The binder covered a varied stretch of the surface of a bacterial archemetzincin: an exposed strand, the helix beside it, and flanking loops that mixed hydrophobic side chains with histidines. It was a 63-residue minibinder that met this surface with two helices and a short strand.

Target sequence: MEGLYIALQPFGEVPDEVLEFLRGELPKRLFGIRVRKIKPPPIPKDAYDPSRGQYLSGPLLGSLQLPEGAVKALGVVDEDLYAPGLNFIFGQASLNGIGGIIALVRLRPEFWGERTGDPKALFLLRALKEAVHELSHSFGLRHCPDPSCVMHFSNTIWDTDRKGADFCGRCRSILGARMRDIIAKYKVRNAN

Starting binder sequence: MSESERREEEFARRFREFARRNRDLFRRSERSPELREALRRAIAEFLDNSGLLLDFWGGARPE

A model of the two together, with the target as the first chain:
């Protein structure tokens, strides 16, 4: 996987602390693949709904870019997101898609009025869990019934807090196989 | 209409139907930890079977 990477794409203003944390921590869960920040795409103008104060997630997910060498993309936005029929979302991906997107606003403990000894650490850990989860969907993983696995479905932020940032053995094995297959296909495409 | 917009409209239609069928579960889960877990499982299954995987969403409001 030398020269291959995950394209980290901040939409608009995203705290550098989050981006640097993800750059350091994501490879540890993704078999050592590098993470590189790329130029952010513009937030699609039509995605904003002023009556909600939220961005519709689909247009942002659809604007993700895969530059040369990028195998998947991760969008990060410090705005509140929704999908049709839902009040809000923390993140979204398409199974086997080009990547995923995560929204930071509701990951902050202060958003929920939470008291915690280290709100920055909790925020960053939540962002990591979301990022690993959404990227893994793009690699083909579905939700996991193991409540400690990062692929366990979270309906609330507290479900996210109850699970870990790491895979169970089964999901880690599946991810490894998916990543090897994608990397092999990438090398064949670029050899031509 | 973009493919993204088409997929989101299909999701919204299917989610409204899912939510309508499960209206009592959504309502009752607000006061029952056991029903909250049942709701989480039902939503996870719905999402895995959908054409658009949405992950980490809080509090859906059926309409």
């Amino acid at each position: 996987m030398e020269g291959l990477y995950i394209a980290l794409q901040p939409f608009g203003e995203v705290p550098d602390e989050v981006l640097e944390f993800l750059r350091g921590e994501l490879p540890k869960r993704l078999f050592g693949i590098r993470v590189r920040k790329i130029k952010p795409p513009p937030i699609p103008k039509d995605a904003y709904d002023p009556s909600r104060g939220q961005y519709l997630s689909g247009p942002l997910l659809g604007s993700l870019q895969l530059p040369e060498g990028a195998v998947k993309a991760l969008g990060v936005v410090d705005e509140d997101l929704y999908a049709p029929g839902l009040n809000f979302i923390f993140g979204q991906a398409s199974l086997n898609g080009i990547g995923g997107i995560i929204a930071l606003v509701r990951l902050r403990p202060e958003f929920w009025g939470e008291r915690t000894g280290d709100p920055k650490a909790l925020f960053l850990l939540r962002a990591l869990k979301e990022a690993v989860h959404e990227l893994s969907h793009s690699f083909g993983l579905r939700h996991c019934p193991d409540p400690s696995c990062v692929m366990h479905f979270s309906n609330t932020i507290w479900d996210t807090d109850r699970k870990g940032a790491d895979f169970c053995g089964r999901c880690r094995s599946i991810l490894g196989a998916r990543m090897r297959d994608i990397i092999a296909k990438y090398k064949v495409r670029n050899a031509n | 209409m973009s493919e993204s917009e088409r997929r989101e409209e299909e999701f919204a239609r299917r989610f409204r139907e899912f939510a309508r069928r499960n209206r009592d579960l959504f309502r009752r889960s607000e006061r029952s930890p056991e029903l909250r877990e049942a709701l989480r499982r039902a939503i996870a299954e719905f999402l895995d079977n959908s054409g658009l995987l949405l992950d980490f969403w809080g509090g859906a409001r059926p309409e």

All structures and outcomes here were computed, and none was confirmed by experiment. Each candidate was built from and compared with the parent, the best design up to that point.

## Candidate 1: position 56

Changing F to M at position 56, in the binder's strand, loosened the predicted grip. The phenylalanine had only grazed the target's E134, F153 and S154, whereas methionine rested against L86 and I89. These contacts did not explain the loss, though a flexible chain may have been a poor substitute for a rigid ring.

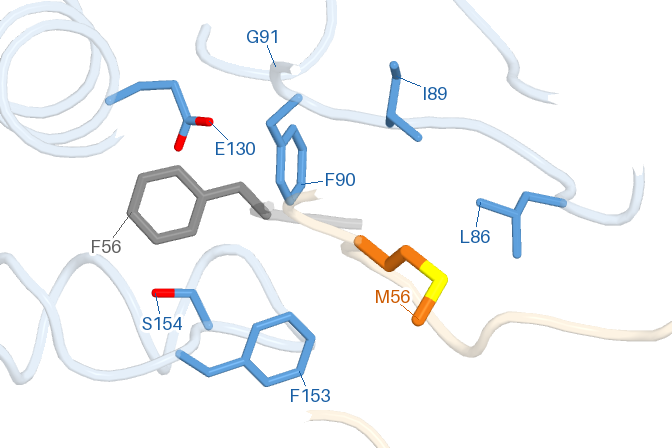
F to M at position 56 near target L86, I89 and F153, with the old side chain gray, the new one orange and target residues blue. Dashes in these pictures mark polar contacts in a single prediction; a bond that most other predictions lack is treated as absent in the text.

## Candidate 2: position 61

With R changed to H at position 61, in the binder's tail loop, the modelled hold was about as tight as the parent's. Both side chains merely brushed the target around G85 and N87. The binder's F56 and W57 picked up contacts, to no clear benefit, and the parent stayed.

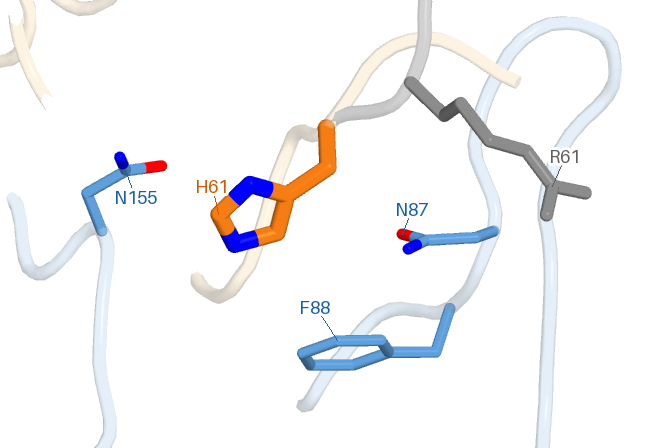
R to H at position 61 near target N87, F88 and N155, with the old binder overlaid on the new pose.

## Candidate 3: position 57

The effect of W to Q at position 57, in the strand, was improved predicted engagement. Tryptophan had lain against the target's hydrophobic L86 and I89. Glutamine instead hydrogen-bonded to E130, H133 and K163, while its backbone paired with F90 and G91.

An amide can both donate and accept hydrogen bonds, which probably suited this polar pocket. The binder's F56 also settled against target I89. This candidate became the parent.

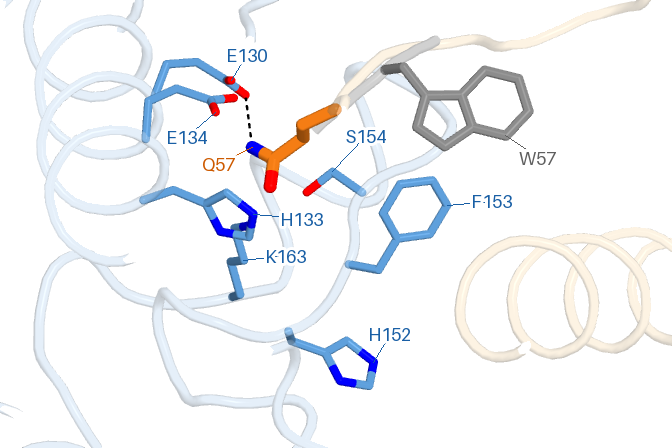
W to Q at position 57 among target E130, H133 and K163, with the old binder overlaid on the new pose.

## Candidate 4: position 44

Introduced into the second helix, A to S at position 44 was neutral for predicted binding. Serine leaned on the target's F153 just as alanine had, suggesting that either small side chain fitted. It was not kept.

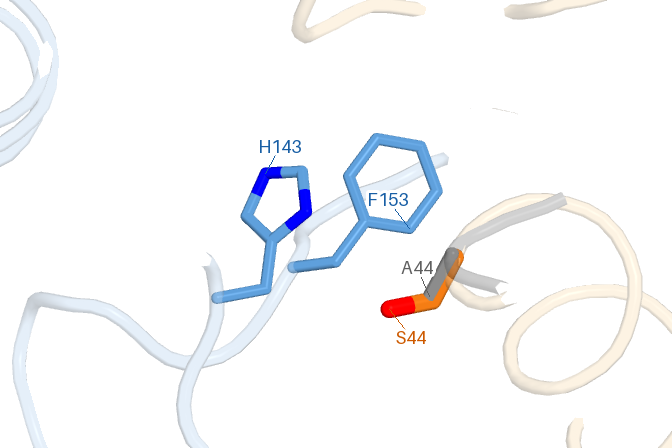
A to S at position 44 beside target H143 and F153.

## Candidate 5: position 63

From E to D at position 63, the binder's last residue, essentially no change in affinity was expected. Glutamate had formed a salt bridge with the target's R52 and touched G85 and L86, while the shorter aspartate made no lasting contact. Those interactions apparently mattered little, and the parent stood.

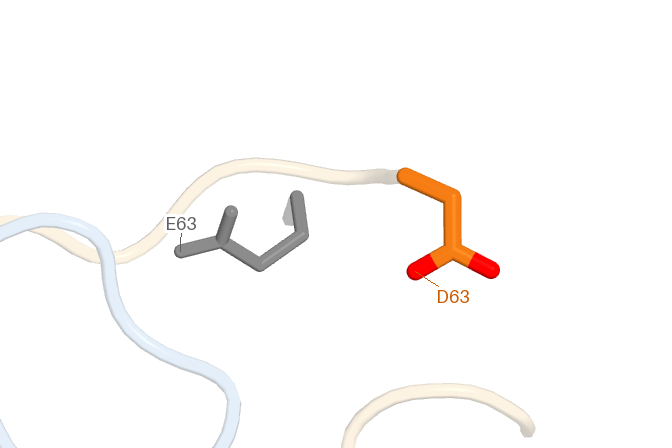
E to D at position 63, with the old binder overlaid on the new pose and no target residue near enough to draw.

## Candidate 6: positions 53 and 59

Next came L to G at position 53 and G to A at position 59, in the loops on either side of the strand, and predicted binding was stronger than the parent's. Glycine kept leucine's backbone hydrogen bond to target L95. Alanine kept the backbone bond to target N155 and added a hydrophobic contact with F88, while the binder's Q57 gained hydrogen bonds to target S154.

Glycine's flexibility or alanine's methyl group could have helped, but neither was tested alone. Both were carried forward.

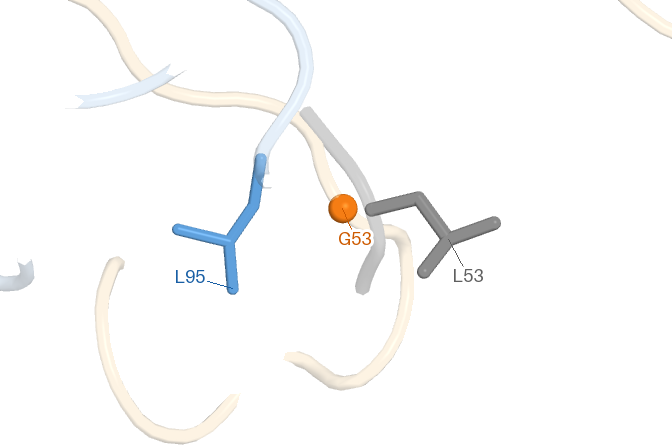
L to G at position 53 beside target L95.

## Candidate 7: position 47

Changing L to K at position 47, in the second helix, loosened the predicted grip severely. Leucine had nestled against the target's H143 and F153. Lysine retained only F153, and the neighbouring binder residue D48 lost its hold on the H143 side chain. Putting a charge in this sheltered spot was probably costly, and leucine stayed.

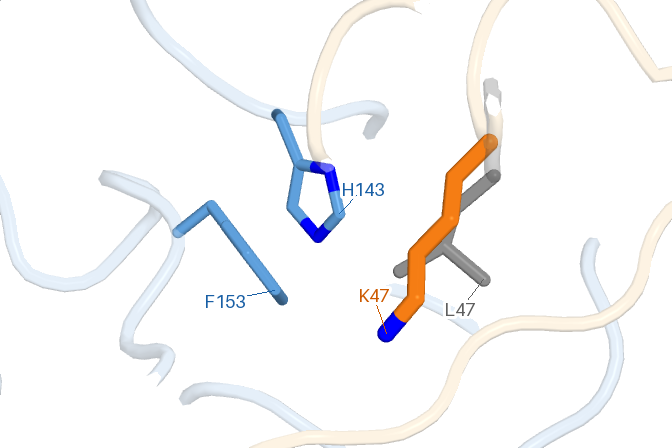
L to K at position 47 beside target H143 and F153.

## Candidate 8: position 40

Once R became M at position 40, also in the second helix, the binder was predicted to hold more loosely than the parent. Arginine had stretched along the target's H152, F153, N155 and D159, hydrogen-bonding to H152 and the F153 backbone. Methionine touched only F153 and D159 and could not supply those bonds. A new salt bridge from binder R36 to target D159 apparently did not compensate.

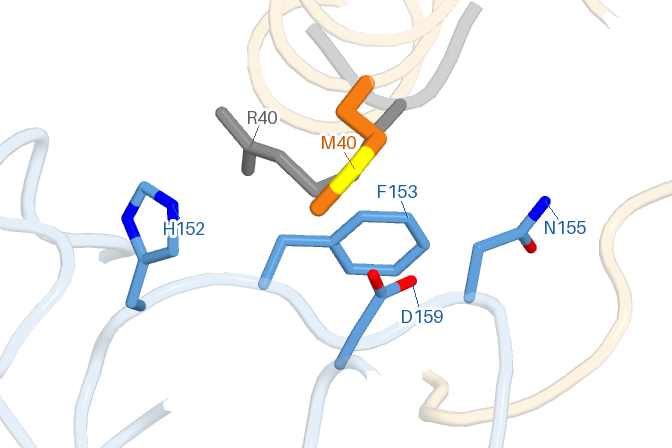
R to M at position 40 near target H152, F153, N155 and D159.

## Candidate 9: position 56

With F to S at position 56, modelled engagement fell below the parent's. By now the phenylalanine sat in a largely hydrophobic patch formed by target A83, L86, I89 and Q92. Small, polar serine scarcely reached that surface and probably left it poorly covered.

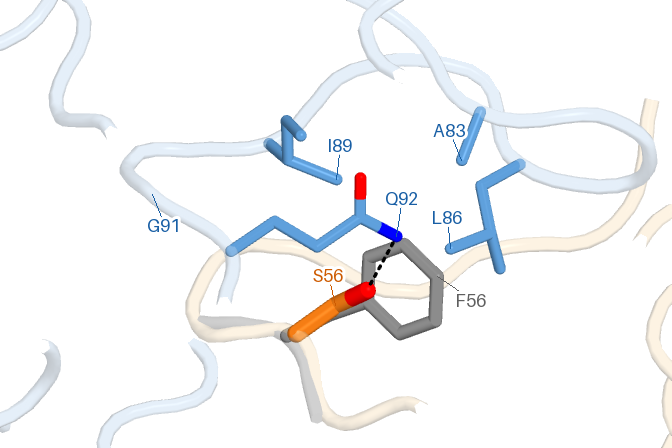
F to S at position 56 facing target A83, L86, I89 and Q92.

## Candidate 10: position 56

At the same site, F to H was a setback for predicted binding. Histidine touched the same target residues as phenylalanine and added a hydrogen bond to Q92. Keeping a ring was therefore not enough, perhaps because this smaller, more polar one suited L86 and I89 less well.

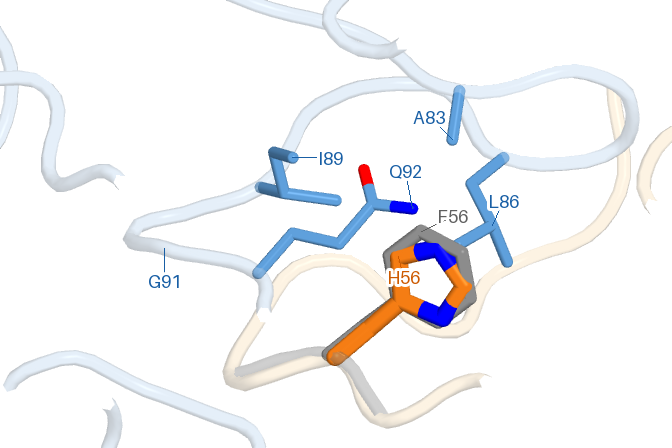
F to H at position 56 facing target A83, L86, I89 and Q92.

## Candidate 11: position 40

The expected effect of R to Y at position 40 on affinity was detrimental. Tyrosine lay against target F153, N155 and D159 and hydrogen-bonded to D159. Like methionine, however, it lost arginine's bonds to H152 and the F153 backbone, suggesting that these particular bonds mattered more than bulk. Arginine remained.

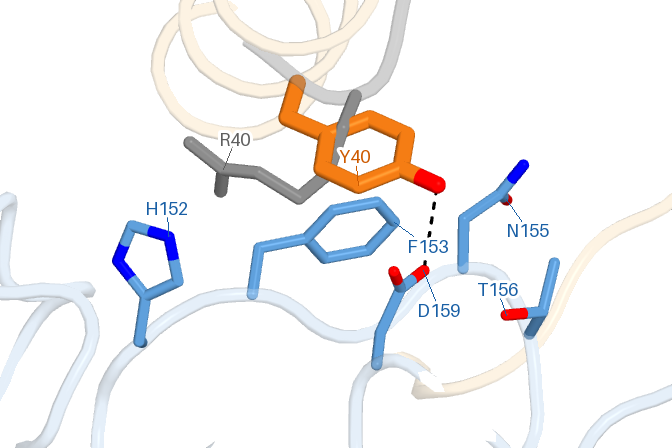
R to Y at position 40 near target H152, F153, N155 and D159.

## Candidate 12: position 55

The candidate with D to Y at position 55, in the strand, was predicted to bind more strongly than the parent. Aspartate had touched the target's H137 and hydrogen-bonded to H143. Tyrosine preserved the backbone pairing with A93, spread across L95, H137 and H143, and hydrogen-bonded to R142.

A broad ring with a polar tip plausibly suited this mix of leucine and histidines. Elsewhere, binder E8 gained a hydrogen bond to target Q92. This candidate became the parent.

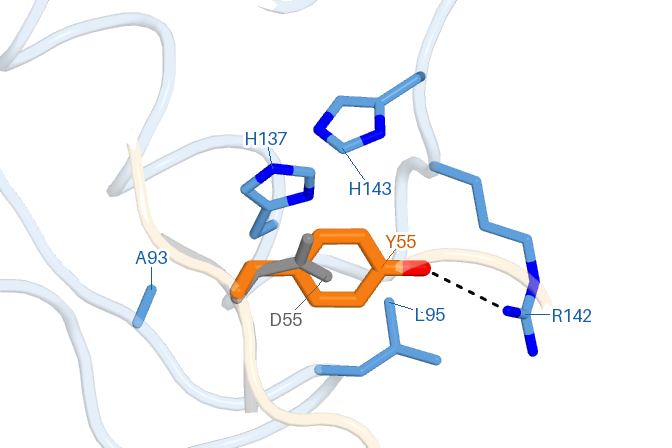
D to Y at position 55 among target L95, H137, R142 and H143.

## Candidate 13: positions 44 and 47

Changing A to S at position 44 together with L to V at position 47 left the predicted grip about as it was. Serine stayed against target F153 and added hydrogen bonds to H143. Valine kept leucine's contact with H143 but lost F153, and binder D48 lost a hydrogen bond to H143.

Gains and losses may have cancelled. In this pairing at least, position 47 tolerated a smaller hydrophobic residue, in contrast to lysine. Neither substitution was kept.

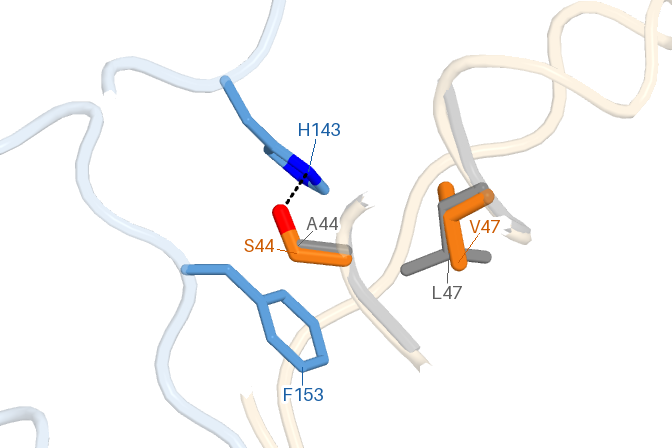
A to S at position 44 and L to V at position 47 beside target H143 and F153.

## Candidate 14: position 56

Once F became Q at position 56, the modelled hold was looser than the parent's. Glutamine hydrogen-bonded to target Q92 and still touched L86, but gave up A83 and I89. As with histidine, a new polar bond did not seem to replace phenylalanine's broad nonpolar face.

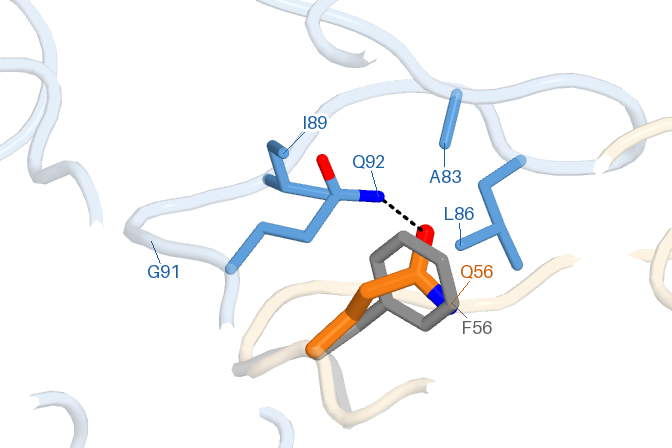
F to Q at position 56 facing target A83, L86, I89 and Q92.

## Candidate 15: position 8

With E to Y at position 8, in the first helix, predicted engagement was comparable to the parent's. Both residues touched target P84 and hydrogen-bonded to Q92. Tyrosine also rested against the target's G58 and Q92, but the extra surface brought no clear gain, and glutamate stayed.

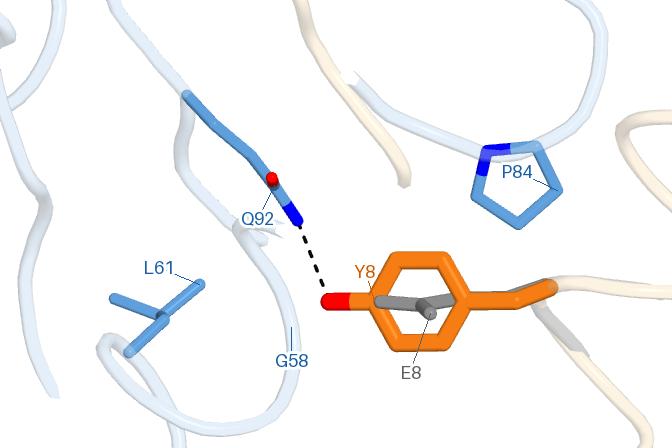
E to Y at position 8 near target G58, P84 and Q92.

## Candidate 16: position 61

In the tail loop, R to S at position 61 was a neutral change for predicted binding. Serine, like arginine, only skimmed target G85, L86 and N87. Together with the histidine result, this suggested that the side chain contributed little, and the parent was retained.

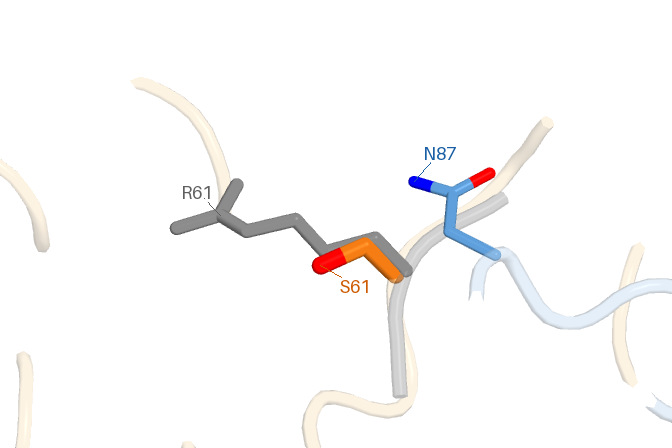
R to S at position 61 near target N87.

## The resulting design

Candidate 12 was the best overall, with a confidently modelled interface and far better predicted binding than the start. It carried L to G at position 53, D to Y at position 55, W to Q at position 57 and G to A at position 59.

Final binder sequence: MSESERREEEFARRFREFARRNRDLFRRSERSPELREALRRAIAEFLDNSGLGLYFQGAARPE

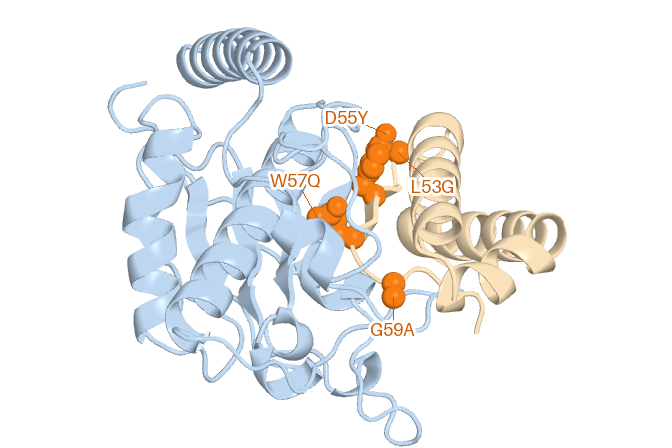
The final complex, with the target pale blue, the binder pale orange and side chains that differ from the start as orange spheres.

## What this target wants from a binder

The predictions favored a binder strand paired with the target's backbone at F90, G91 and A93, each side chain matched to its surroundings. That meant tyrosine at 55 against target L95, H137 and H143, phenylalanine at 56 over L86 and I89, and glutamine at 57 bonding to E130 and H133. Glycine at 53 and alanine at 59 were favored as a pair.

On the second helix, the predictions favored arginine at 40 for its bonds to target H152 and F153, and a hydrophobic residue at 47 beside H143 and F153. Alanine or serine served at 44, and positions 8, 61 and 63 tolerated the substitutions tried.

The main thing to avoid was lysine at 47, followed by trading away the binder's R40 or F56, even when the replacement offered a hydrogen bond of its own.